# Side-chain swaps in an antibody Fv directed at an HNH nuclease domain

The target is an HNH nuclease domain-containing protein from a marine sediment metagenome, and the sequence used may be a single domain of it. The site combines helices, loops and a short stretch of strand.

Target: MSKKYKGLKRTPRDKTLDDLQRRYIRLISGGYCKRCGEYVGERMIEVAHIYRRNRKTVRWDFRNVYPLCKDNPLTGRKGCHYQLDSDPIKMASFLYDVLTTEEVEDLQRLANMTIKDYPIDREKIKAELKEKIRLLEV

Starting antibody Fv: VH: EVQLVESGGVVVQPGGSLRLSCAASGFTFSSYNMSWVRQAPGKGLEWVSLIKRSSGYTYYADSVKGRFTISRDNSKNSLYLQMSSLRAEDTALYYCASIELILGHPLGNYLDVWGKGTTVTVSS VL: DIQMTQSPSSLSASVGDRVTITCQASQVNVESLNWYQQKPGKAPKLLIYDTSKLQTGVPSRFSGSGSGTDFTFTISSLQPEDIATYYCQQDFFNFITFGPGTKVDIK

One side of the site runs from Tyr24 to Gly37, next to Phe62 and Tyr66. The other runs from Ser93 to Glu103. Binder residues carry H: (heavy chain) or L: (light chain), target residues have no prefix, and numbering is sequential along each chain. All structures are computed, and the binding outcomes are predictions drawn from them, not measurements.

## 1. H:S55V + H:Y59R

In CDR-H2, H:Ser55 hydrogen-bonds to Asp97 through both side chain and backbone, and H:Tyr59 bonds to the Arg35 backbone. The variant is predicted to behave as a severely compromised binder. No reliable complex emerges. Valine lacks the serine hydroxyl and arginine brings positive charge toward Arg35, so either swap could be responsible.

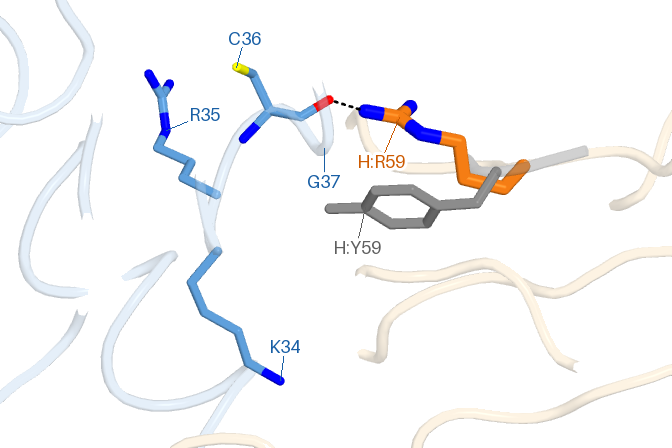
H:Y59R near Lys34, Arg35 and Gly37, with the old side chain gray, the new one orange and target residues blue. Throughout, dashed lines are the polar contacts of just the one model drawn; the text goes by what most predictions agree on, which may be fewer bonds.

## 2. H:R53L + H:L103D

H:Arg53 rests against Tyr96 and hydrogen-bonds to the backbones of Tyr96 and Leu99, while H:Leu103 in CDR-H3 touches Glu103. With these swaps, the modelled association seems to deteriorate. H:Leu53 still reaches Tyr96 but cannot form the bonds, and H:Asp103 places one acid beside another. Both changes plausibly contribute.

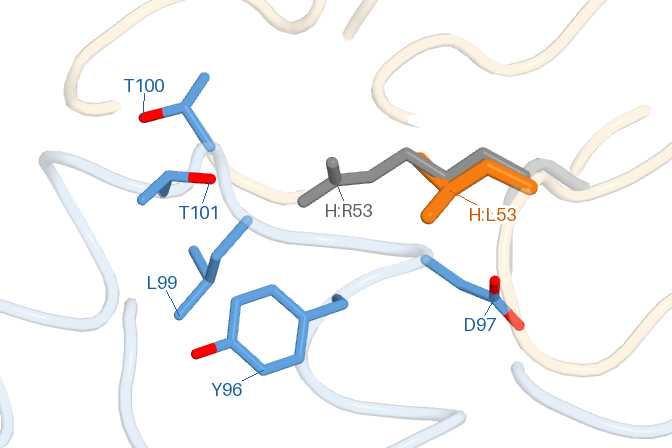
H:R53L near Tyr96, Asp97 and Leu99.

## 3. H:Y57Q + L:F93E

H:Tyr57 lies against Arg35, and L:Phe93 in CDR-L3 contacts Ile28, Ser29, Lys34 and Pro67. Set against the best design so far, the variant's predicted binding is far inferior. H:Gln57 stays on Arg35, whereas L:Glu93 touches only Tyr32 and Lys34. A charged group probably suits this partly nonpolar patch poorly, though losing the H:Tyr57 ring may also matter.

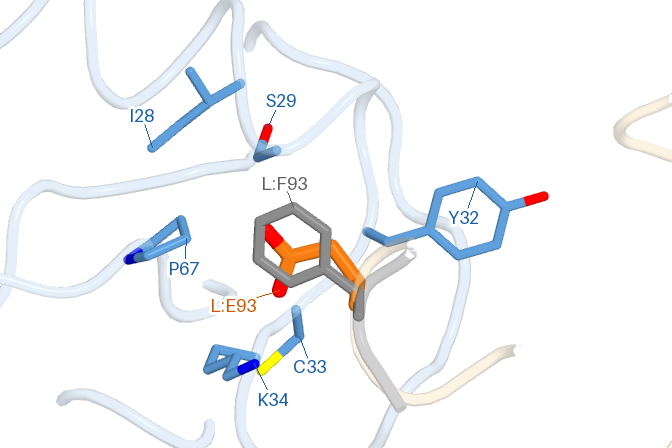
L:F93E near Ile28, Tyr32, Lys34 and Pro67.

## 4. H:R53M

This swap alone replaces the arginine that bonds to the Tyr96 and Leu99 backbones. The variant is predicted to behave as a compromised binder. H:Met53 merely leans on Asp97. Neither leucine nor methionine can donate side-chain hydrogen bonds to backbone carbonyls, which suggests that the arginine's polar tip matters more than its length.

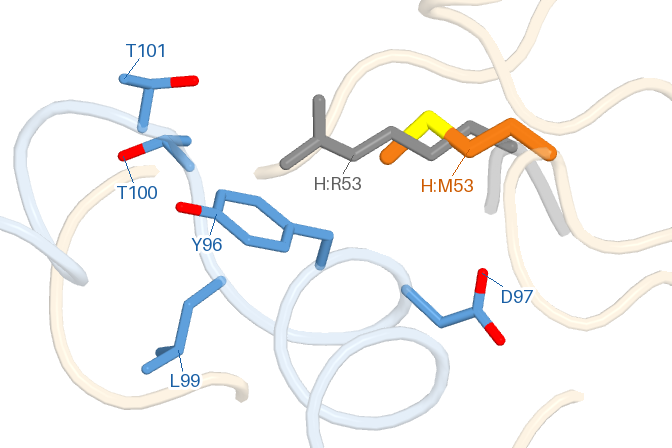
H:R53M near Tyr96, Asp97 and Leu99.

## 5. H:K52T

H:Lys52 lies against Asp97 and close to the like-charged Lys34. With H:K52T, the modelled association seems to deteriorate sharply, and the Fv cannot be placed with confidence. A long, positive side chain beside Asp97 may be worth more than the repulsion from Lys34 costs.

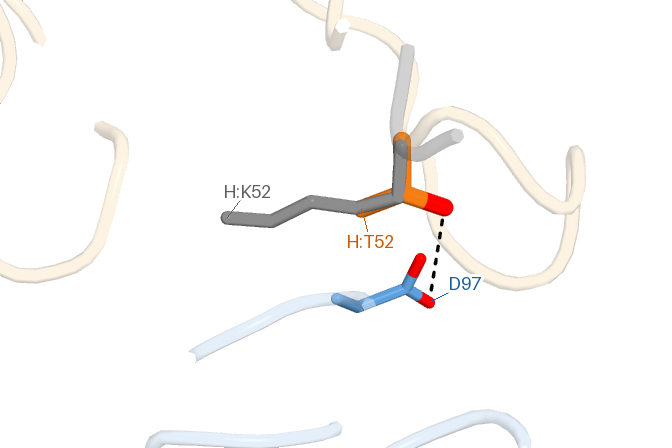
H:K52T beside Asp97.

## 6. H:N33S + H:S54A

H:Asn33 in CDR-H1 hydrogen-bonds to the Asp97 backbone. H:Ser54 sits against Ser93 and Tyr96 and bonds to Asp97 through its own backbone. Compared with the best design so far, the variant's predicted binding is superior, and both swaps are carried forward.

H:Ala54 keeps the serine's contacts, so the hydroxyl appears dispensable. H:Ser33 makes no lasting contact, and H:Tyr59 now also rests on Arg35. The contacts do not clearly explain the gain, and neither swap can be credited alone.

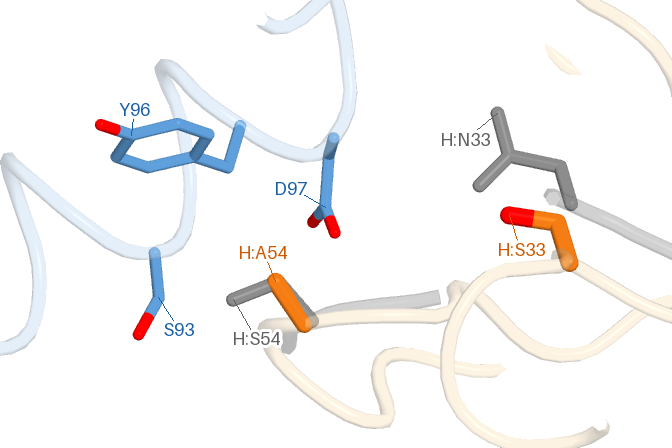
H:S54A and H:N33S near Ser93, Tyr96 and Asp97.

## 7. H:S55K + L:F95D

H:Ser55 bonds to Asp97 and here also touches Ser93, while L:Phe95 covers Gly37. The variant is predicted to behave as a badly compromised binder, with no dependable binding geometry. Lysine could complement Asp97 in charge but may be too long to replace serine. Aspartate, meanwhile, removes the nonpolar cover from Gly37.

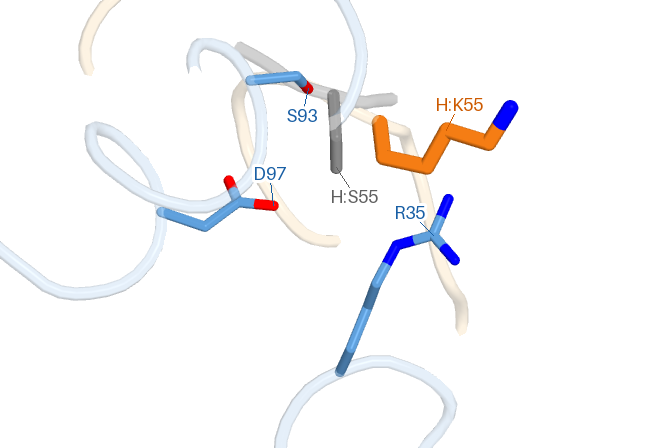
H:S55K near Arg35, Ser93 and Asp97.

## 8. L:F92I

L:Phe92 in CDR-L3 lies against Tyr32. With L:F92I, the modelled association seems to hold, and the swap is not adopted. L:Ile92 has no persistent target contact, so the contact between the two rings apparently contributes little.

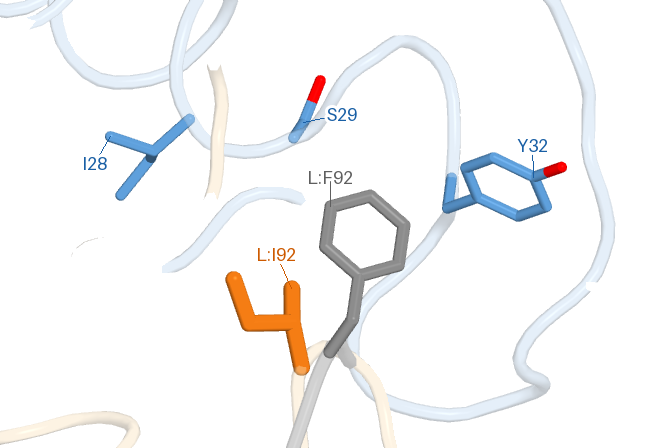
L:F92I near Ile28, Ser29 and Tyr32.

## 9. L:F93M

In the best design so far, L:Phe93 touches Ile28, Ser29, Tyr32, Cys33, Lys34 and Pro67. Against that design, the variant's predicted binding is superior, and the swap is kept. L:Met93 retains Ser29, Tyr32, Lys34 and Pro67, and L:Phe92 gains Ser29. Because methionine touches less of the target, the benefit may come from a flexible, nonpolar chain fitting more easily than a rigid ring.

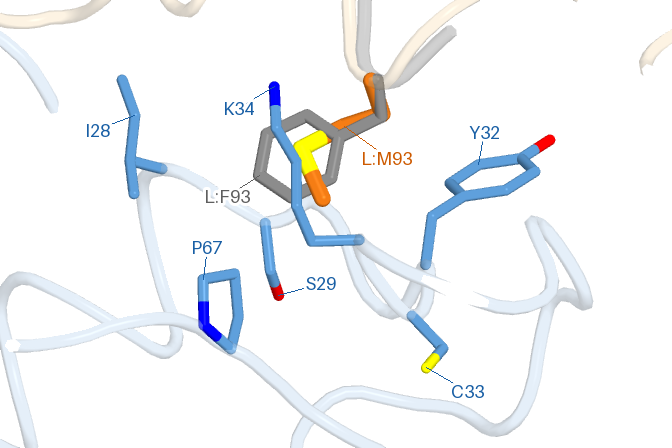
L:F93M near Ser29, Tyr32, Lys34 and Pro67.

## 10. H:L103F + L:E31S + L:F92V

H:Leu103 touches Glu103, L:Glu31 in CDR-L1 forms a salt bridge with Lys34, and L:Phe92 contacts Ser29 and Tyr32. The variant is predicted to behave as an improved binder, and all three swaps are carried forward.

H:Phe103 spans Glu102 and Glu103, perhaps lying along their aliphatic stems. L:Ser31 and L:Val92 make no stable target contact, but L:Met93 now reaches Ile28 and L:Asn94 settles against Lys34. The salt bridge seems expendable here, although the source of the gain is not isolated.

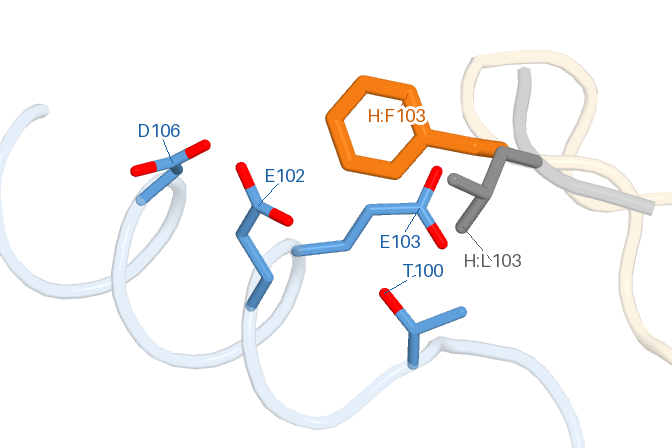
H:L103F near Thr100, Glu102 and Glu103.

## 11. H:L107Y

H:Leu107 in CDR-H3 contacts Ile28, Lys34 and Tyr66. With H:L107Y, the modelled association seems to hold, and leucine stays. H:Tyr107 leaves Lys34, adds Tyr24 and Ile25, and hydrogen-bonds to the Val65 backbone. However, L:Asn29 loses its bond to the Ile28 backbone and L:Asn94 no longer rests on Lys34, so gains and losses may cancel.

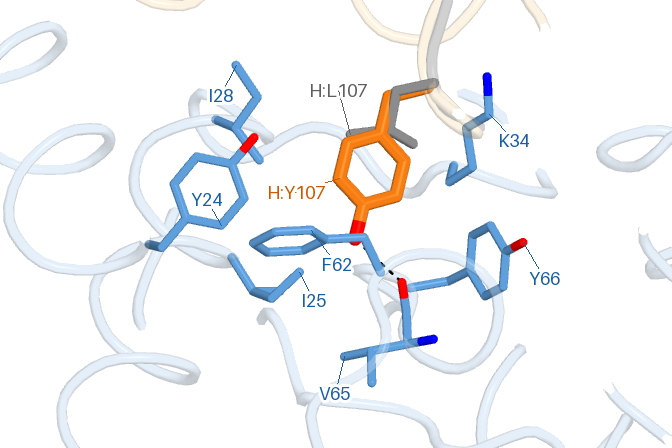
H:L107Y near Tyr24, Ile28, Val65 and Tyr66.

## 12. L:N29Y + L:M93N

L:Asn29 in CDR-L1 touches Ile28 and bonds to its backbone, while L:Met93 fills the patch between Ile28, Tyr32 and Pro67. Set against the best design so far, the variant's predicted binding is far inferior.

L:Tyr29 only grazes Ile28. L:Asn93 bonds to the Ser29 and Tyr32 backbones but gives up Ile28 and Pro67, and L:Asn94 loses a hydrogen bond to Lys34. The new polar contacts apparently fail to offset the combined losses.

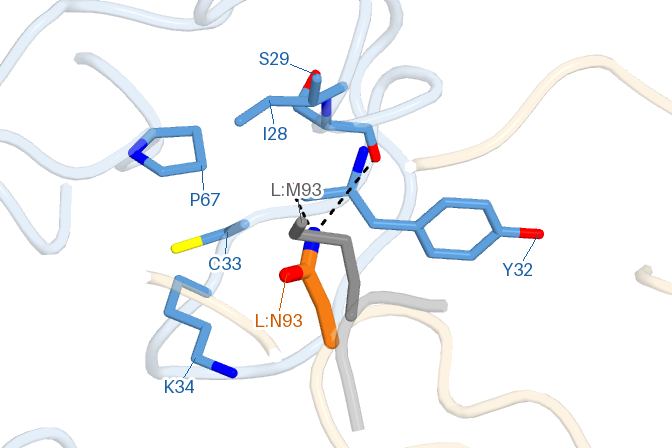
L:M93N near Ile28, Ser29, Tyr32 and Pro67.

## 13. H:S55G + H:L107F

H:Ser55 bonds to Asp97, and H:Leu107 contacts Ile28, Lys34 and Tyr66. The variant is predicted to behave as a much poorer binder.

H:Phe107 keeps the leucine's partners and adds Pro67. H:Gly55 loses hold of the target, H:Ala54 leaves Ser93 and Tyr96, and H:Arg53 loses its bond to Leu99. This loosening of CDR-H2 points to the glycine, though neither swap is tested alone.

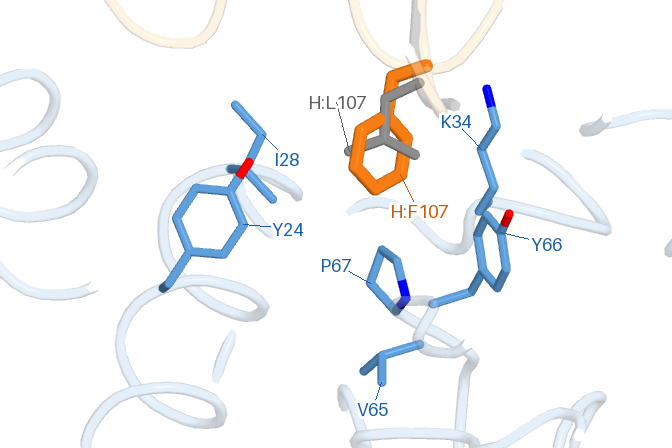
H:L107F near Ile28, Lys34, Tyr66 and Pro67.

## 14. H:K52R + H:A54L + L:F95P

H:Lys52 touches Asp97, H:Ala54 sits against Ser93 and Tyr96, and L:Phe95 covers Tyr32 and Gly37. With these swaps, the modelled association seems to deteriorate greatly.

Both heavy-chain positions keep their contacts, and H:Arg52 adds a bond to the Lys34 backbone. L:Pro95 falls out of contact, L:Met93 loses Ile28 and Pro67, and L:Asn29 loses its bond to Ile28. Proline may distort CDR-L3, but crowding from the larger heavy-chain residues cannot be excluded.

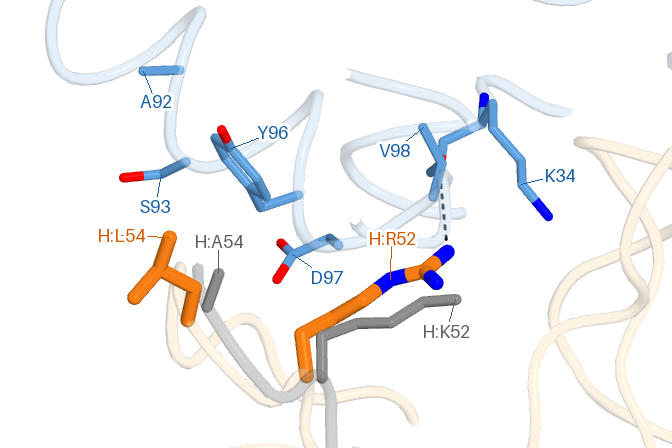
H:A54L and H:K52R near Lys34, Ser93, Tyr96 and Asp97.

## 15. H:S55Y + H:F103R + L:M93Y

H:Ser55 bonds to Asp97, H:Phe103 lies along Glu102 and Glu103, and L:Met93 occupies the patch by Ile28 and Pro67. Relative to the best design so far, the variant's predicted binding is far inferior, and modelling yields no trustworthy complex. Either tyrosine may be too bulky for its place, and any attraction of arginine to the glutamates cannot be judged separately.

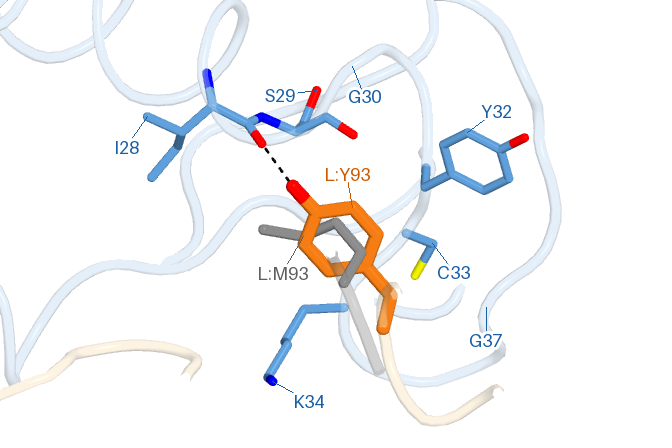
L:M93Y near Ile28, Ser29, Tyr32 and Lys34.

## The final design and what the target favors

The best overall is design 10, which carries H:N33S + H:S54A + H:L103F + L:E31S + L:F92V + L:F93M. It is predicted to bind far better than the starting Fv, and its interface is modelled with confidence.

Final Fv: VH: EVQLVESGGVVVQPGGSLRLSCAASGFTFSSYSMSWVRQAPGKGLEWVSLIKRASGYTYYADSVKGRFTISRDNSKNSLYLQMSSLRAEDTALYYCASIELIFGHPLGNYLDVWGKGTTVTVSS VL: DIQMTQSPSSLSASVGDRVTITCQASQVNVSSLNWYQQKPGKAPKLLIYDTSKLQTGVPSRFSGSGSGTDFTFTISSLQPEDIATYYCQQDVMNFITFGPGTKVDIK

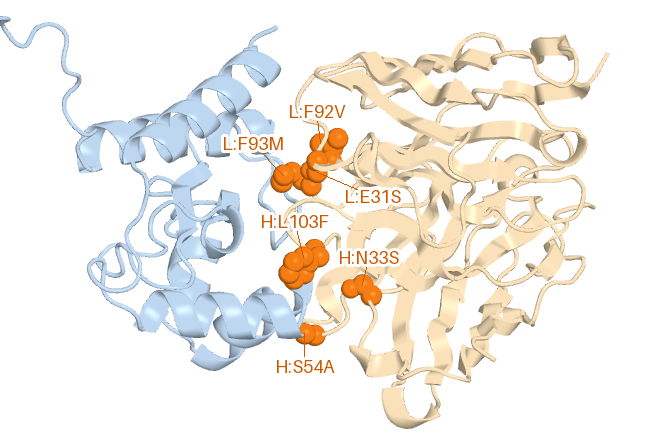
The whole final complex, with the target pale blue, the binder pale orange and side chains that differ from the start as orange spheres.

Around Asp97, the predictions favor a precise set of CDR-H2 side chains: long, positive H:Lys52, hydrogen-bonding H:Arg53, and small H:Ala54 and H:Ser55. Every design that replaces H:Ser55 fares far worse, although each also carries other swaps. H:Tyr57 and H:Tyr59 remain against Arg35.

Around Ile28, Tyr32, Tyr66 and Pro67, the predictions favor nonpolar side chains, with flexible methionine at L:93, leucine or tyrosine at H:107, and phenylalanine at L:95. L:Asn29 and L:Asn94 add hydrogen bonds to the Ile28 and Lys34 backbones. Phenylalanine at H:103 is compatible with Glu102 and Glu103, while H:33, L:31 and L:92 need no direct contact.

The clearest swaps to avoid are threonine at H:52 and nonpolar residues at H:53. Combined swaps also argue, less directly, against an acid at H:103, polar residues at L:93, and aspartate or proline at L:95. Extra contacts alone do not ensure better predicted binding, particularly when neighboring residues lose theirs.